# A two-helix minibinder against a DUF2513 protein

The surface covered by the binder was a mostly helical stretch near the C-terminus of a DUF2513 domain-containing protein from Vibrionaceae. There, leucines and a histidine lay among lysines and acidic residues, with a short loop at one end. The 63-residue binder laid two helices along it.

Target sequence: MQIDLEYMAKLCSVFLESDTAMVGLKEFDLAGIEVGSPILNDSFLFHVQLMLDSCLISDINGDNSGLATIGILLNGDGSYRSQNKKFRLTQKGHDFSKSLTNKEILNKLATELKDAPFKLIFDGGQKLLEHYVKKKLDQLLAVE

Starting binder: SNEIERVLDDIDDFMGDFFREIRRMIRNGESEEAMEAAAARFYERLEELYDELEALLAERRAQ

In silico complex, binder last:
Amino acid sequence: MQIDLEYMAKLCSVFLESDTAMVGLKEFDLAGIEVGSPILNDSFLFHVQLMLDSCLISDINGDNSGLATIGILLNGDGSYRSQNKKFRLTQKGHDFSKSLTNKEILNKLATELKDAPFKLIFDGGQKLLEHYVKKKLDQLLAVE
Amino acid sequence: SNEIERVLDDIDDFMGDFFREIRRMIRNGESEEAMEAAAARFYERLEELYDELEALLAERRAQ
């Protein structure tokens, strides 16, 4: 399964739009993102595992070691049990989410770096956001 | 300012060239290590362009 950046942008939006410091799995279903039951939705599983592996989400202490951190306990038959655990975007997760909220950056990453390793997608997004900010600064200074 | 806009355009072009290079490396089946090395060289060159841009912006602020 390949990374779906529009899907990741939706996942990030659950954290950004919450009025609580942390979220649980139910917040994703409430936002219209299928978590799945008794089997996890494959896109959800893939992308949240990627976010854990990439240190984009964690518990309050910064633990990102696995699915159990976010309250997912996989059974041997492919089903799962849910614990009511809360988790958050890390600072890296917030930085990445900023690049995805800019629609021009999201579109450029999704078309230009579609099959690239995640590290390059993340770094590319950060560089595009930095460039966007510098262009806006130049525009503001030139208006005088 | 023509100079600042030119440097910004150069950065846009350079980023486009880099993205095309990464896509080429993916098509050719090159390793993640090779792509990360290419990215490191790209980031060094990009920092030089940003240094030039900062100098021009600082010059404008001195007015």

Every structure and outcome here came from computational prediction, and binding was never measured. Each step made one substitution in the running best and was compared with it.

## Contacts along both helices

The first step changed I to T at position 11, where helix 1 rested against the target's H131. Predicted affinity held steady. T11 still met H131, suggesting that a smaller branched side chain sufficed, but the running best stayed the same.

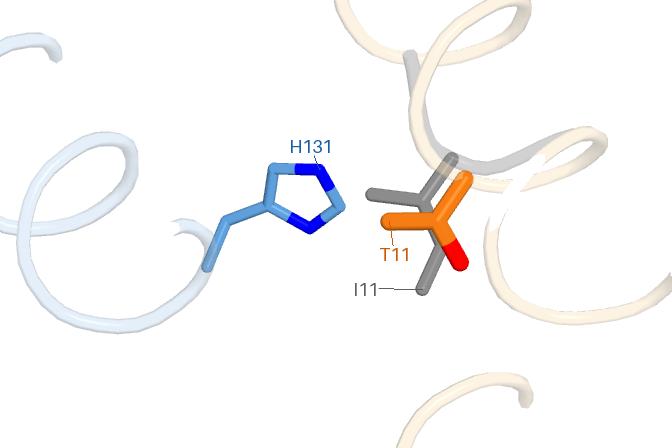
I to T at position 11 beside H131, with the old side chain gray, the new one orange and target residues blue. The close-ups each come from a single predicted structure, whose polar contacts are dashed; the text counts only contacts that most of the models share.

Next came R to Q at position 23 of helix 1. The arginine formed a salt bridge with the target's E112 and a hydrogen bond to its backbone. The variant performed comparably in silico and was not kept. Glutamine preserved the hydrogen bond and packing, so the charge seemed dispensable.

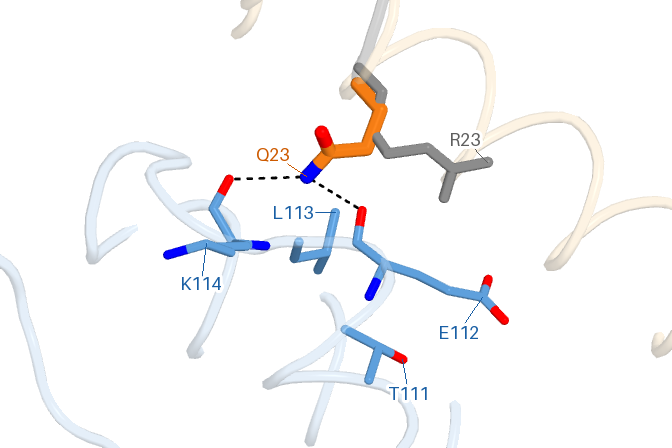
R to Q at position 23, with target residues T111 to K114.

On helix 2, E to D at position 54 shortened a side chain that paired with the target's K134. Predicted affinity rose, and this became the running best. The salt bridge survived, and the binder's E47 gained one with the target's K127. The shorter acid may have seated the helix more favorably.

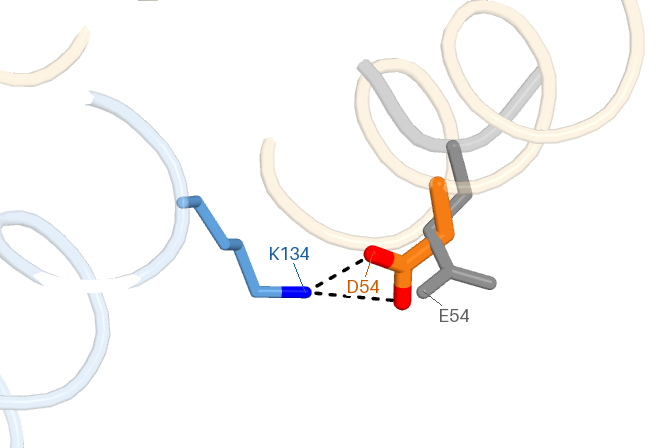
E to D at position 54, with the target's K134.

Y to N at position 43 removed a helix 2 ring lying against the target's D123 and K127. Predicted binding was essentially unchanged, so tyrosine stayed. Asparagine only grazed K127 and the E47 salt bridge disappeared, implying that neither the ring nor that bridge was essential.

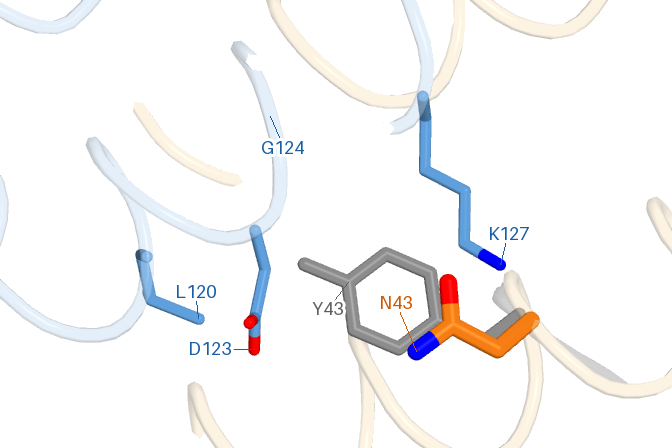
Y to N at position 43, with the target's L120, D123, G124 and K127.

## The face of helix 1

M to S at position 15 replaced a side chain nestled against the target's K127 and L128. Predicted affinity fell sharply, and methionine was retained. The variant could not be placed reliably on the target. Small, polar serine probably failed to cover the leucine and the lysine's hydrocarbon stem.

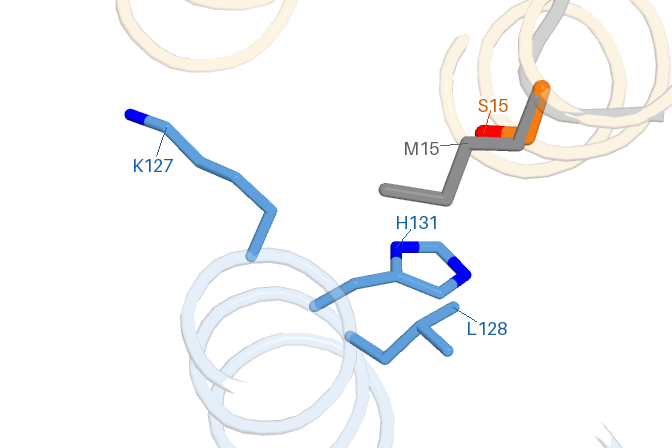
M to S at position 15, with the target's K127, L128 and H131.

E to L at position 5 removed a negative charge close to the target's acidic D138. The variant underperformed in silico and was dropped. Leucine found no lasting contact, so any relief of repulsion may have been outweighed by exposing a greasy side chain.

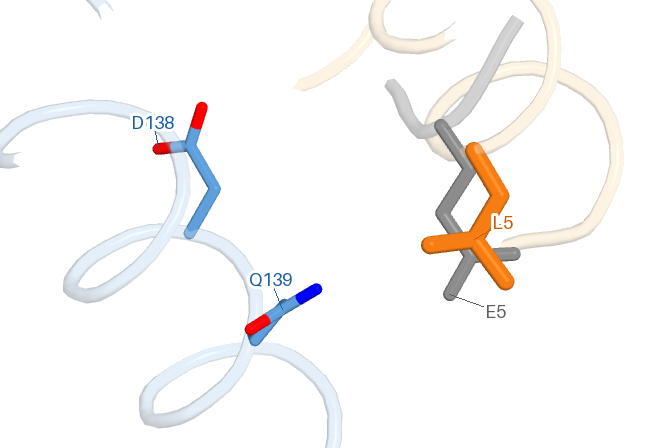
E to L at position 5, with the target's D138 and Q139.

The following step changed I to T at position 26, which touched D115 and A116 in the target's loop. This was predicted to impair binding and was discarded. Threonine reached only D115, and the binder's R23 lost its packing against E112. The loop apparently preferred the larger nonpolar group.

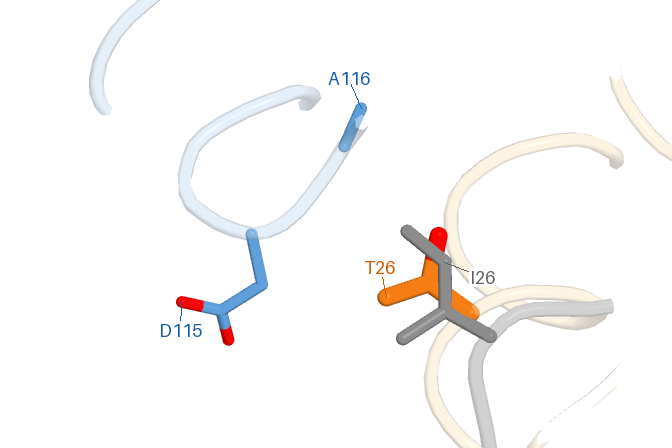
I to T at position 26, with the target's D115 and A116.

## The face of helix 2

Y to F at position 50 removed a hydroxyl. The tyrosine lay against the target's E130, H131 and K134 and hydrogen-bonded to the backbone of K127 and H131. Predicted affinity increased greatly, giving a new running best. Phenylalanine kept the packing without those bonds, while the binder's L8 gained a backbone hydrogen bond to H131 and D12 lost its polar links to H131 and K135. Burying the hydroxyl may have cost more than its bonds repaid.

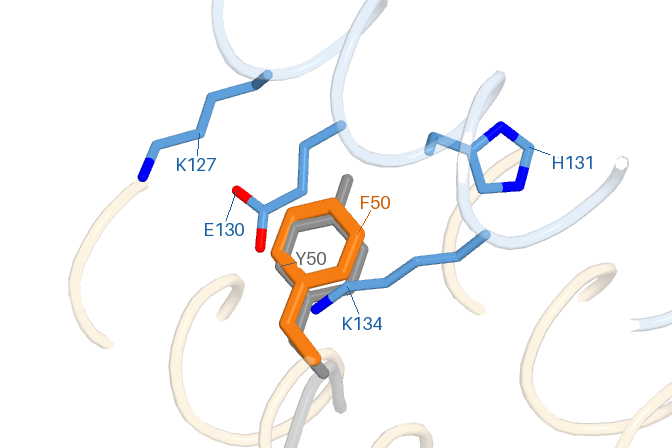
Y to F at position 50, with the target's K127, E130, H131 and K134.

E to D at position 32 shortened a side chain touching P117 in the target's loop. Predicted affinity stayed level, and glutamate remained. Aspartate also reached the proline, so length seemed to matter little.

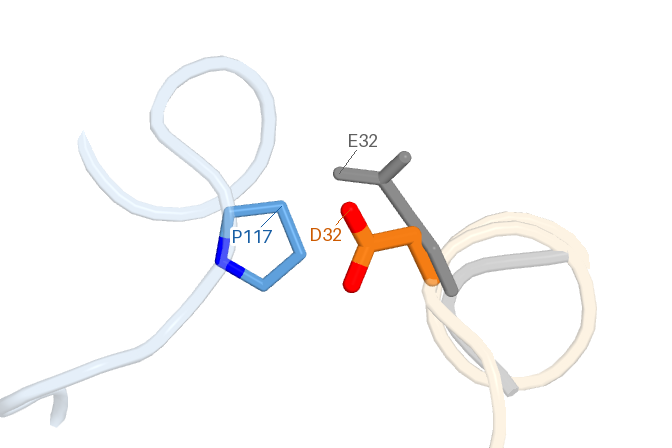
E to D at position 32, with the target's P117.

D to L at position 54 replaced the acid paired with the target's K134. This was predicted to destabilize the complex severely and was set aside. Leucine touched the lysine but could not form a salt bridge. Since both acids had fared better, charge pairing probably mattered here.

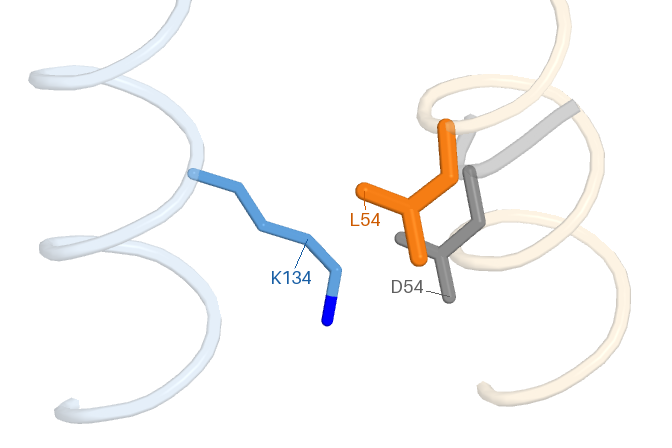
D to L at position 54, with the target's K134.

## The two ends of the interface

E to H at position 5 again replaced the glutamate near the target's D138. In silico, the variant matched the running best without displacing it. Histidine hydrogen-bonded to D138. Taken with the leucine result, this suggested a preference for polar side chains, with little to gain from removing the like charge.

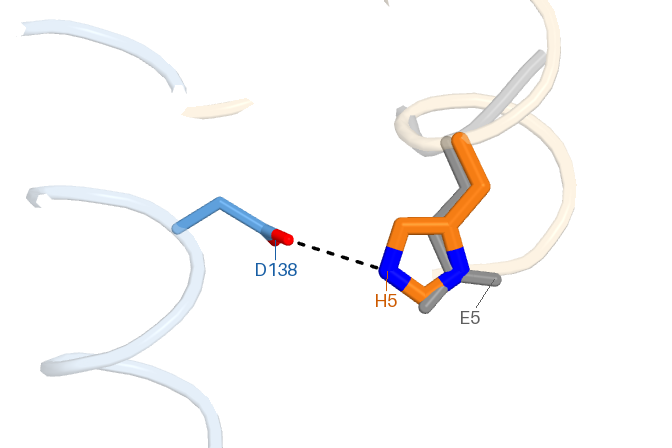
E to H at position 5, with the target's D138.

At the opposite end, E to N at position 32 neutralized the residue beside the target's P117. The predicted effect was negligible, and the substitution was not kept. Asparagine maintained the contact, which evidently did not need a charge.

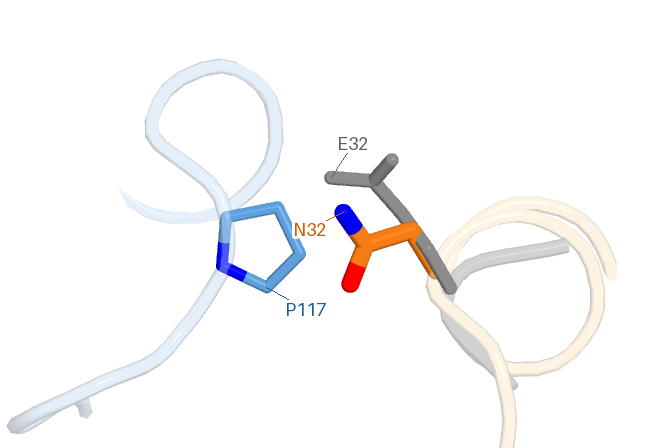
E to N at position 32, with the target's P117.

R to F at position 60, late in helix 2, replaced an arginine that bridged to the target's D138 and leaned on L141. Predicted affinity decreased steeply, so arginine stayed. Phenylalanine kept only the L141 contact, and the binder's L57 came away from D138. The ring may have fitted poorly beside the acid. Loss of the bridge alone was an incomplete explanation, since it had also vanished in the first step without a penalty.

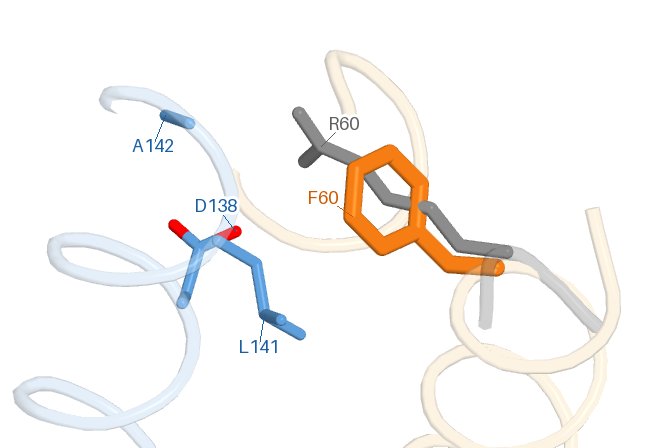
R to F at position 60, with the target's D138, L141 and A142.

## Helix 1 along the target's helix

L to N at position 8 changed a residue that touched the target's K135 and D138 and made a backbone hydrogen bond to H131. The variant outperformed the running best in silico and replaced it. Asparagine hydrogen-bonded to H131 and still met K135, while the binder's D12 regained its hydrogen bond to H131 and salt bridge with K135. An amide probably suited these polar surroundings better than leucine.

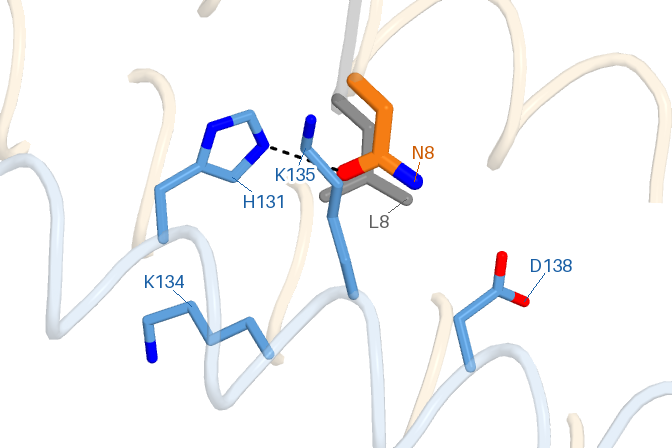
L to N at position 8, with the target's H131, K134, K135 and D138.

F to W at position 18 enlarged a ring that had no persistent target contact. Predicted affinity fell, and phenylalanine was retained. Tryptophan reached the target's G124 and K127, but the binder's N8 lost its hydrogen bond to H131. The extra bulk may have nudged the helix out of its preferred position.

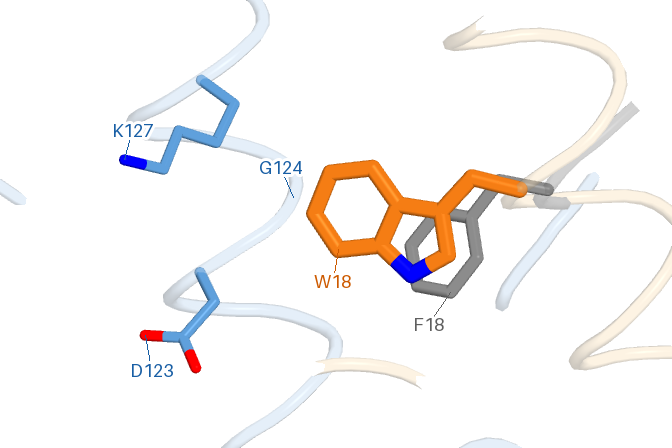
F to W at position 18, with the target's D123, G124 and K127.

## The C-terminal end of helix 2

E to R at position 59 reversed a charge that did not consistently engage the target. Predicted binding was unaffected, and glutamate stayed. Arginine found no partner either, which likely explained the indifference.

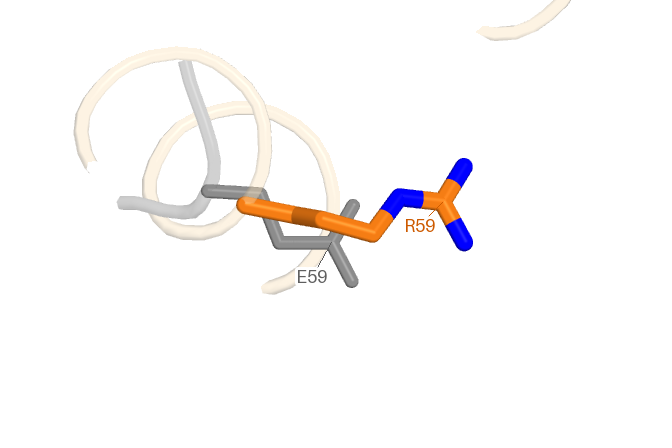
E to R at position 59, with no target residue close enough to be drawn.

R to A at position 61 trimmed another side chain without a stable target contact. The variant performed about equally in silico and was not adopted. Alanine touched the target's L141, but this peripheral contact apparently added little.

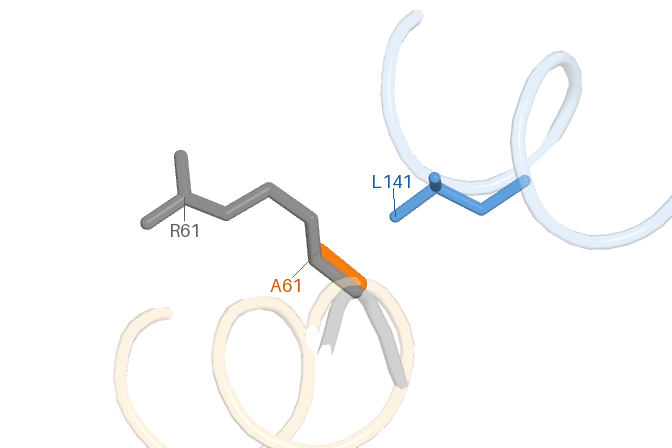
R to A at position 61, with the target's L141.

## What the target wants from a binder

The overall best design combined E to D at position 54, Y to F at position 50 and L to N at position 8. It far outperformed the starting binder in silico, and its interface was predicted with confidence.

Final binder: SNEIERVNDDIDDFMGDFFREIRRMIRNGESEEAMEAAAARFYERLEELFDELDALLAERRAQ

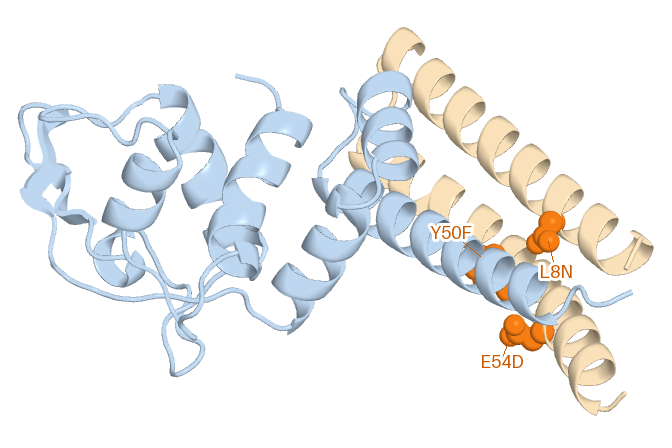
The final complex, with the target pale blue, the binder pale orange and side chains that differ from the start as orange spheres.

The predictions favored nonpolar side chains at three binder positions: methionine at 15 against the target's K127 and L128, isoleucine at 26 against its loop, and phenylalanine at 50 against E130, H131 and K134. The binder's F19 and I22 covered the patch around the target's L113 but were never varied.

Around the charged end of the site, the predictions favored polar partners: asparagine at 8 for H131, an acid at 54 for K134 (preferably aspartate), and arginine over phenylalanine at 60. Positions 11, 23, 32, 43, 59 and 61 tolerated the substitutions tried.

The changes to avoid, by these predictions, were smaller polar residues at 15 or 26, a hydroxyl on the ring at 50, extra bulk at 18, and hydrophobic residues at 5, 8, 54 or 60.